Q: The target is the transcriptional activator HlyU from Spiribacter, possibly just one domain of it: MIIRFLRSMMGRNGGGNPPAVVAETTYQGYTITATPSEDPGGWRVRGQISTTADGSAQSTTFVRADVYGSQEVAAEMTLAKARRLIDEQGSGLFQSPH

The starting design is an 85-residue minibinder: SDLEEFAKALEEDEDEEPMSDDDLLLLGVILKMLIKEAPKMSKKDKKIIKKIIKKAKKVIERHKVSPSIKKELMERLEKLKKLVQ

Modelled complex:
């Protein structure tokens, strides 16, 4: 399976570190921060989207049910899903839970 | 190997099961990681990557994929192809 392939290549089921920023990018003026959380079955998709558009800071956190064996895969999936959320909702993404 | 299992999973999509949006996103992530690792891979693994590229193109063409997602996936496939030639 592709997830097992990524686990073998990335190789880290390391100790219980607290959730950390694993990846960060900007997209269409938004900042996306990937902070996957460690669940018993692997790494859960979790991230934050923020902006300072219109002179005010706005931020939201999104969490998904998706779990991956690699922290790096989970982080990359977090960034990809955040970009799709921005494409779909724009600034409206701050008006509802995710 | 895990690469052979990935190639097999792409081939099984030929049973006309639709790919979800999440499946397409995961495919893109995997291609990005393969591009990163391709220079370090053996000749045997690179041969499998060539098969993966061919099968992935067929899967993308068979499914209704948004133009922007399709463009991104095809660009990553072409880049990977050059790295494993």
């Amino acid at each position: 399976m592709i997830i097992r392939f990524l686990r073998s290549m990335m190789g880290r089921n390391g100790g219980g570190n607290p959730p950390a920023v694993v990846a960060e990018t900007t997209y269409q003026g938004y900042t996306i921060t990937a902070t996957p959380s460690e669940d018993p079955g692997g790494w859960r998709v979790r991230g934050q989207i923020s902006t300072t558009a219109d002179g005010s800071a706005q931020s939201t956190t999104f969490v998904r049910a998706d779990v991956y064996g690699s922290q790096e895969v989970a982080a990359e999936m977090t960034l990809a899903k955040a970009r799709r959320l921005i494409d779909e909702q724009g600034s409206g993404l701050f008006q509802s839970p995710h | 190997s895990d690469l052979e299992e990935f190639a097999k999973a792409l081939e099984e999509d030929e049973d006309e099961e639709p790919m979800s949006d999440d499946d397409l996103l995961l495919l893109g992530v995997i291609l990005k990681m393969l591009i990163k690792e391709a220079p370090k891979m053996s000749k045997k693994d690179k041969k499998i990557i060539k098969k993966i590229i061919k099968k992935a193109k067929k899967v993308i063409e068979r499914h209704k994929v948004s133009p922007s997602i399709k463009k991104e996936l095809m660009e990553r496939l072409e880049k990977l192809k050059k790295l494993v030639q």

How does it sit?

A: All structures and binding outcomes here are computed, not measured. The binder lies against the target with its second helix. Binder L25, L26, V29 and M33 form a hydrophobic stripe over target M10, V73, E76, M77 and A80. At one end, binder D21 pairs with target R84, and binder D22 with target K81 and R84, close to the like-charged target D66. Toward the other, binder K32 and K36 form salt bridges with target E76 and E72, respectively.

Q: What does M33I/V65I do to the binder?

A: Predicted binding improves, and this variant becomes the template, the design on which further mutations are made and judged. Binder M33 rested on target M10 and V73; I33 rests on target E72 and V73, and binder E37 now lies near E72. The compact, branched side chain may fit better there, but V65I, in a loop with no lasting target contact, could also contribute.

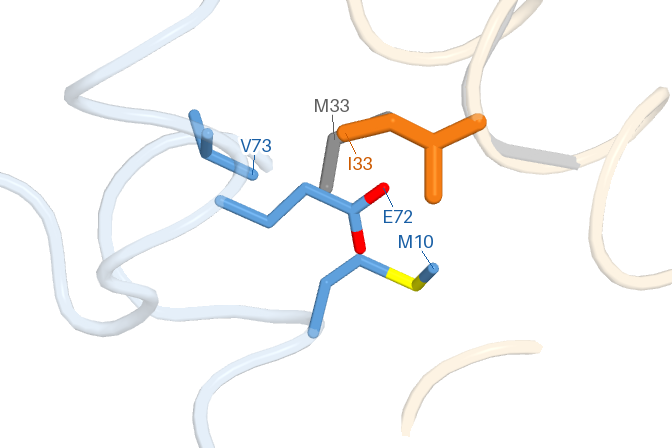
M33I with target M10, E72 and V73, the old binder overlaid on the new pose; close-ups show old side chains gray, new ones orange and target residues blue. Only one of the repeated predictions is pictured each time, with dashes for its possible hydrogen bonds; the discussion ignores those that don't recur across predictions.

Q: How does D2F/L25E compare?

A: It is predicted to bind far more weakly. Binder L25 covered target M77, A80 and K81; E25 keeps M77 and forms a salt bridge with target R84. In the first helix, binder F2 settles on target F5 and M9, where D2 made only glancing contact. Charge in the hydrophobic stripe plausibly costs more than these gains repay, though the mutations are not separated.

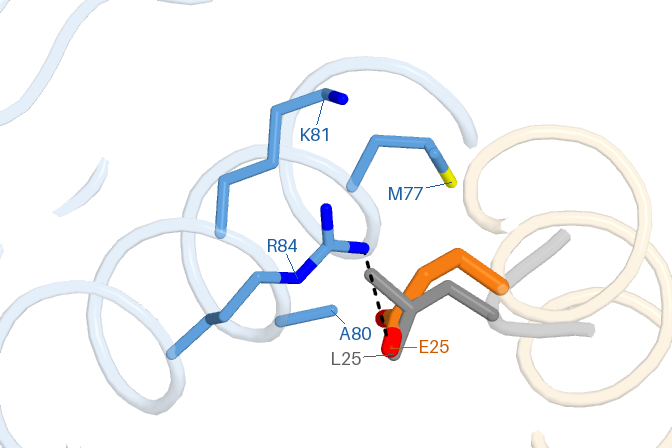
L25E with target M77, A80, K81 and R84.

Q: And E37H?

A: This variant is predicted to bind more tightly and is carried forward. Binder E37 put a negative charge beside target E72, whereas H37 lies against that glutamate and hydrogen bonds to it. Trading repulsion for a polar partner is the likely benefit.

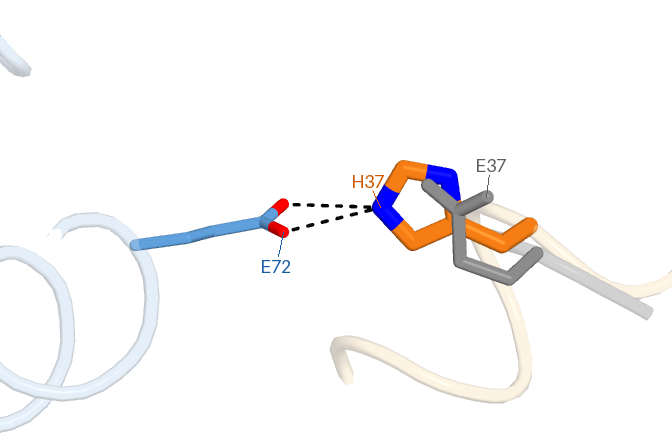
E37H with target E72.

Q: What about L25F?

A: Predicted binding drops sharply. Binder L25 sat on target M77 and A80, but with phenylalanine no reliable pose emerges. Hydrophobicity alone seems insufficient, and the rigid ring may be too bulky for this spot.

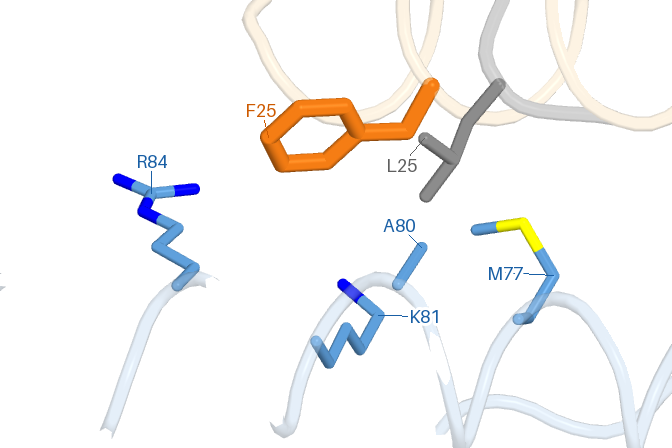
L25F with target M77, A80, K81 and R84.

Q: What happens with M19F/L26I?

A: Predicted binding is greatly reduced. Binder L26 reached target L6, Y68 and M77, while I26 misses Y68. Binder loop position 19 has no stable target contact either way. Leucine's shape may matter, but so small a contact change does not fully explain the loss.

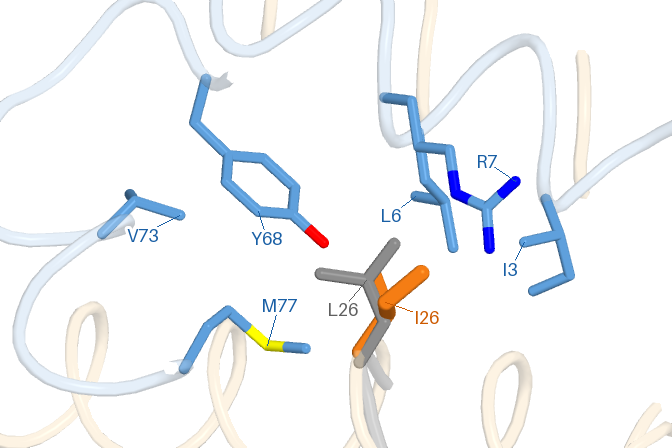
L26I with target I3, L6, R7, Y68, V73 and M77.

Q: How does I30V/I33P fare?

A: The variant is predicted to bind much more weakly, and its placement is uncertain. Binder I30 only grazed target L6 and M9, whereas I33 lay against target E72, V73 and E76. Proline lacks the backbone hydrogen bond donor a helix needs, making it the likelier cause.

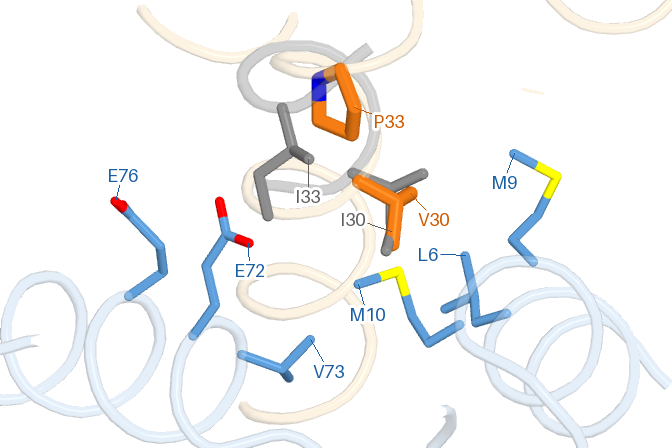
I33P and I30V with target L6, M9, M10, E72, V73 and E76.

Q: What comes of F6I/L26M?

A: Predicted binding is reduced. Binder F6 touched target L6 and M9, and the smaller I6 keeps only L6. Binder M26 retains target Y68 and M77 but exchanges L6 for I3 and V73, while neighboring binder L25 comes off target M77 and A80. Either mutation could be loosening the hydrophobic fit.

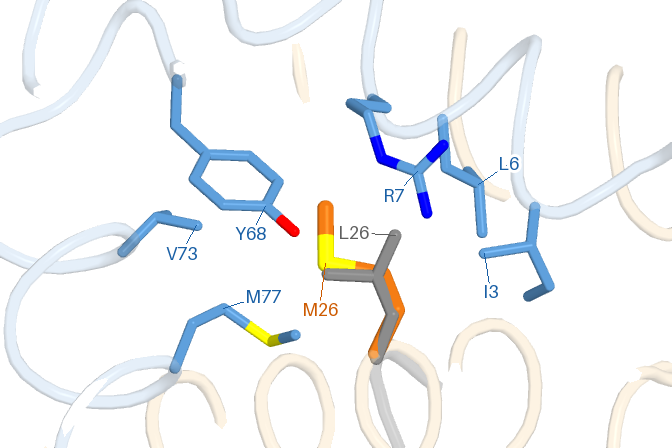
L26M with target I3, L6, R7, Y68, V73 and M77.

Q: And D2L/I33R?

A: Far weaker binding is predicted, with no dependable pose. Binder D2 only brushed target M9, M10 and G11. Arginine at binder 33 might seem suited to target E72 and E76, but it also brings a long, charged side chain to where isoleucine covered target V73. That may be the problem, although D2L cannot be excluded.

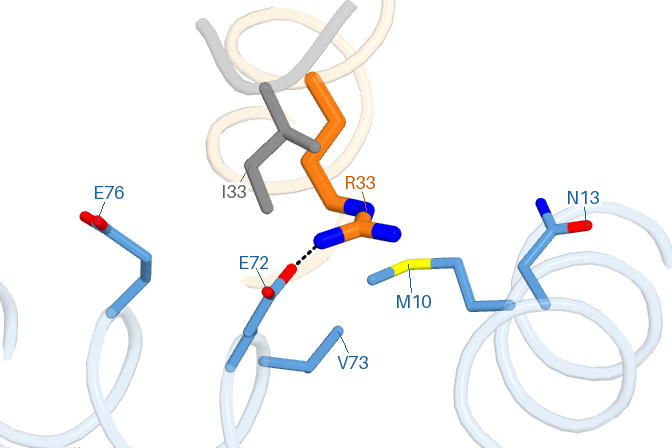
I33R with target M10, N13, E72, V73 and E76.

Q: What does E5Q/L10M do?

A: Predicted binding is about the same, so the template stays. Binder position 5 makes no lasting target contact with either residue, and binder M10 touches target I2 as L10 did. One flexible hydrophobic side chain apparently substitutes for another here.

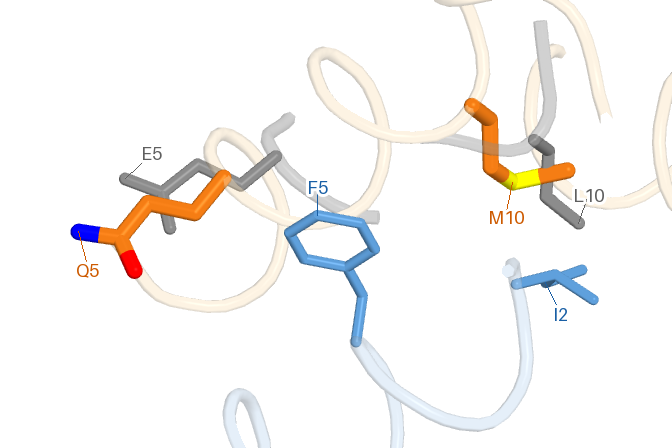
L10M and E5Q with target I2 and F5.

Q: What about E16R?

A: The charge reversal leaves predicted binding essentially unchanged. This binder loop position does not engage the target before or after. Binder D2 gains contact with target M9, without evident benefit.

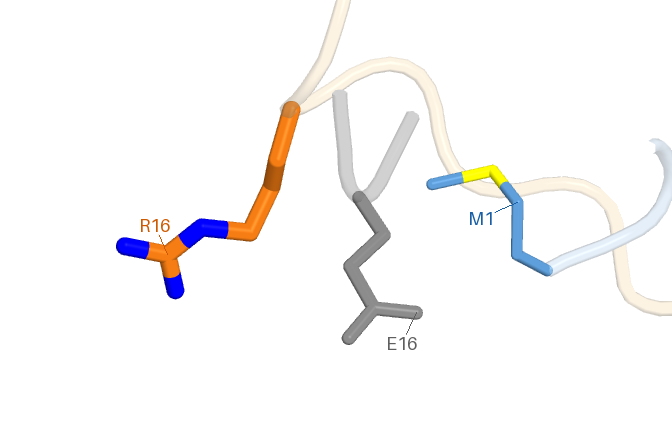
E16R with target M1.

Q: How does E5I/K36R turn out?

A: It is predicted to bind more tightly and becomes the template. Binder K36 paired with target E72 alone, while R36 bridges both E72 and E76. Arginine's broad guanidinium group can serve neighboring carboxylates, which probably explains the gain. Binder I5 has no consistent target contact, but an indirect contribution remains possible.

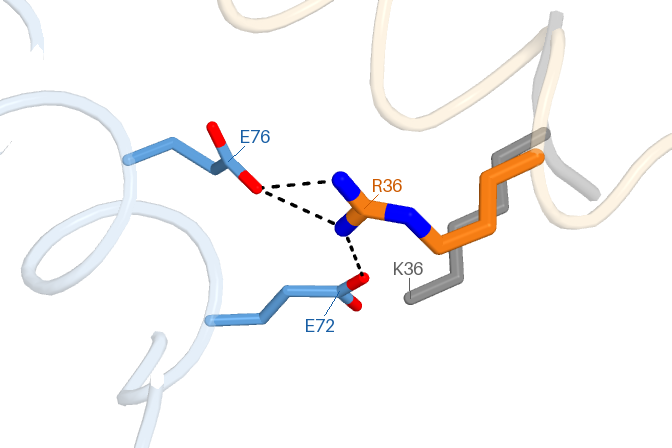
K36R with target E72 and E76.

Q: What is the effect of E14L/V29D?

A: Predicted binding falls steeply, and the binder cannot be placed reliably. Binder E14 was a loop residue without a lasting target contact, but V29 sat against target E76 and M77. Aspartate there would bury a charge beside another acid, the more plausible source of the loss.

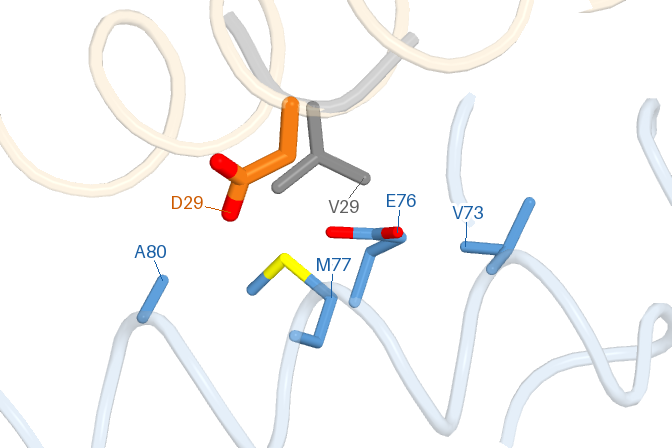
V29D, overlaid on the earlier design's pose, with target V73, E76, M77 and A80.

Q: And L26H/V59I?

A: Weaker binding is predicted. Binder L26 touched target L6, R7, Y68 and M77; H26 exchanges R7 for I3 and adds a hydrogen bond to Y68. Meanwhile, binder F6 and A9 lose their contacts with target F5, L6 and M9. Binder position 59, in the third helix, stays off the interface. The hydrogen bond seemingly cannot make up for the disturbed packing.

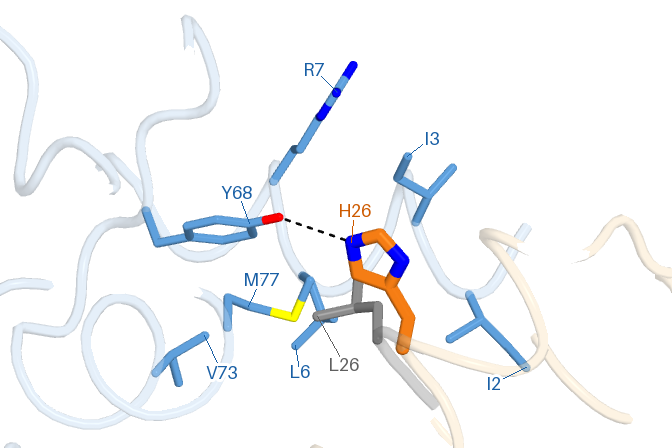
L26H with target I2, I3, L6, R7, Y68, V73 and M77.

Q: How does D23M/I33Y do?

A: It is predicted to bind far more weakly and yields no trustworthy pose. Binder D23 had rested on target I3, and binder I33 on target E72, V73 and E76. Tyrosine may be too large for the space isoleucine fills, though either mutation could be responsible.

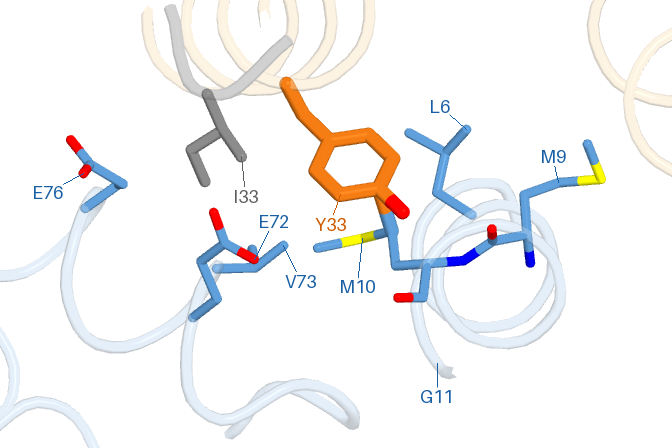
I33Y with target L6, M9, M10, G11, E72, V73 and E76.

Q: What about L25F/L26Y?

A: Predicted binding is much reduced, with no convincing placement. Binder L25 covered target M77, A80 and R84, and binder L26 covered target L6, R7, Y68 and M77. Adjacent rings probably crowd this surface, but L25F alone did similar damage, so this says little about tyrosine.

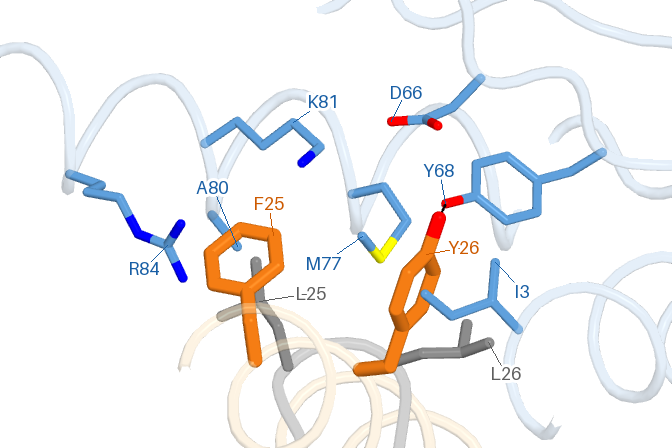
L26Y and L25F with target I3, D66, Y68, M77, A80, K81 and R84.

Q: What happens with A9L/L25M?

A: There is little change in predicted binding, and the template is kept. Binder M25 preserves leucine's contacts with target M77, A80 and R84 and adds K81. The pose moves, however: binder position 9 leaves target F5, binder F6 leaves target M9, and binder L26 leaves target L6. Flexible, nonpolar methionine appears tolerable at 25, though opposing effects could be cancelling.

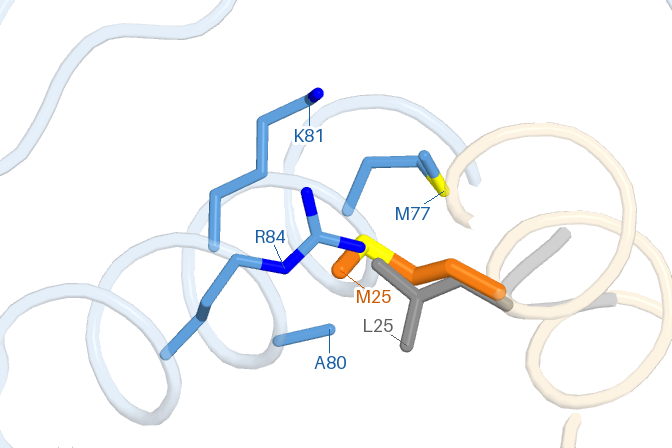
L25M with target M77, A80, K81 and R84.

Q: And D13E/K32E?

A: This pair is predicted to bind more weakly. Binder K32 formed a salt bridge with target E76, despite lying near the positive target R83, and E32 no longer engages the target. Binder E13 also gives up D13's contact with target I2. The binder repositions, its F6 and D23 leaving target M9 and I3. Losing the bridge is a likely cause, but is not isolated.

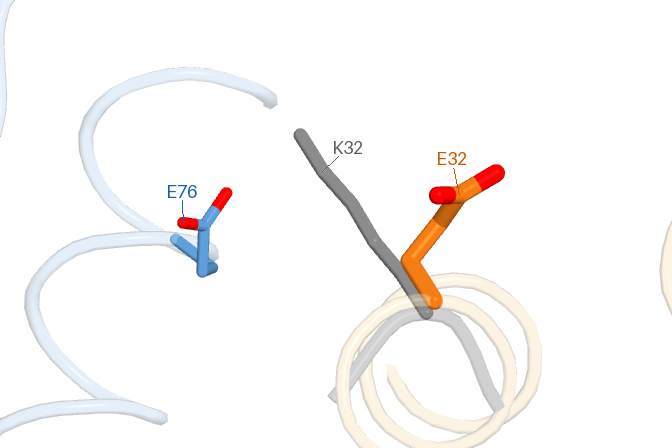
K32E with target E76.

Q: What does E16K do?

A: Predicted binding holds about level. Like arginine, lysine finds no lasting target partner from this binder loop. Binder L26 picks up target I3, with no clear effect.

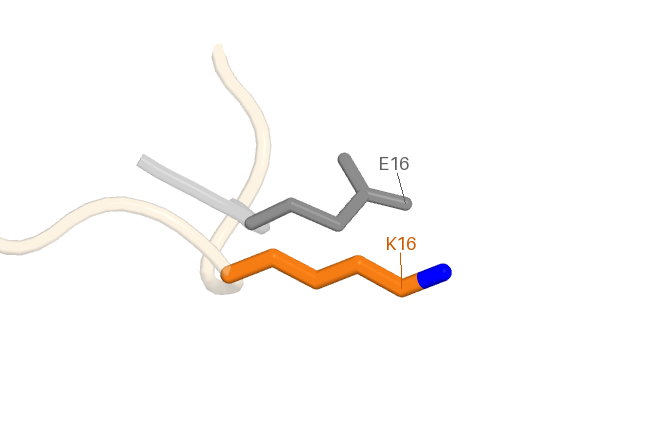
E16K, with no target residue near enough to be drawn.

Q: Which design is best overall?

A: The one carrying E5I/M33I/K36R/E37H/V65I, which has a confidently modelled interface and is predicted to bind far more tightly than the start: SDLEIFAKALEEDEDEEPMSDDDLLLLGVILKILIRHAPKMSKKDKKIIKKIIKKAKKVIERHKISPSIKKELMERLEKLKKLVQ

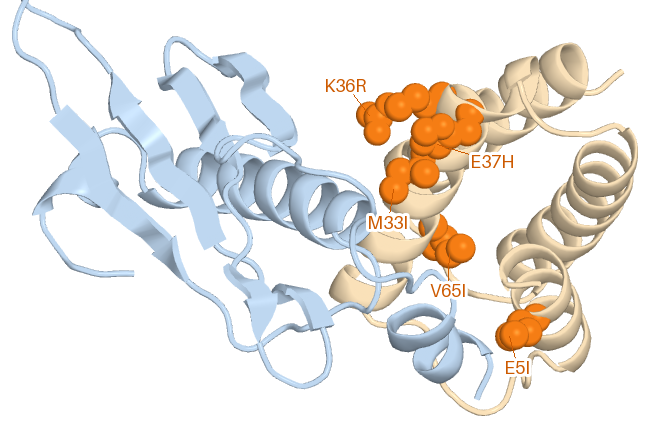
The whole final complex, with the target pale blue, the binder pale orange and side chains that differ from the start as orange spheres.

Q: What does this target want from a binder?

A: The predictions favor a closely fitted aliphatic stripe on the binder's second helix: leucine or perhaps methionine at 25 over target M77 and A80, leucine at 26 among target L6, Y68 and M77, valine at 29 on target M77, and isoleucine at 33 on target V73. The binder's first helix adds hydrophobic cover, with F6 on target L6 and M9, and leucine or methionine at 10 on target I2.

Around that core, they favor complementary polar residues. Binder D22 meets target K81 and R84, while the acidic target E72 and E76 suit binder K32, R36 and H37. Binder loop position 16 appears indifferent to charge.

The things to avoid are aromatic rings, charges or proline in the stripe, replacements for binder L26, and acids facing target E72 or E76. Much of that evidence comes from paired mutations, so the best-isolated lessons are the predicted gain from E37H and the predicted loss from L25F.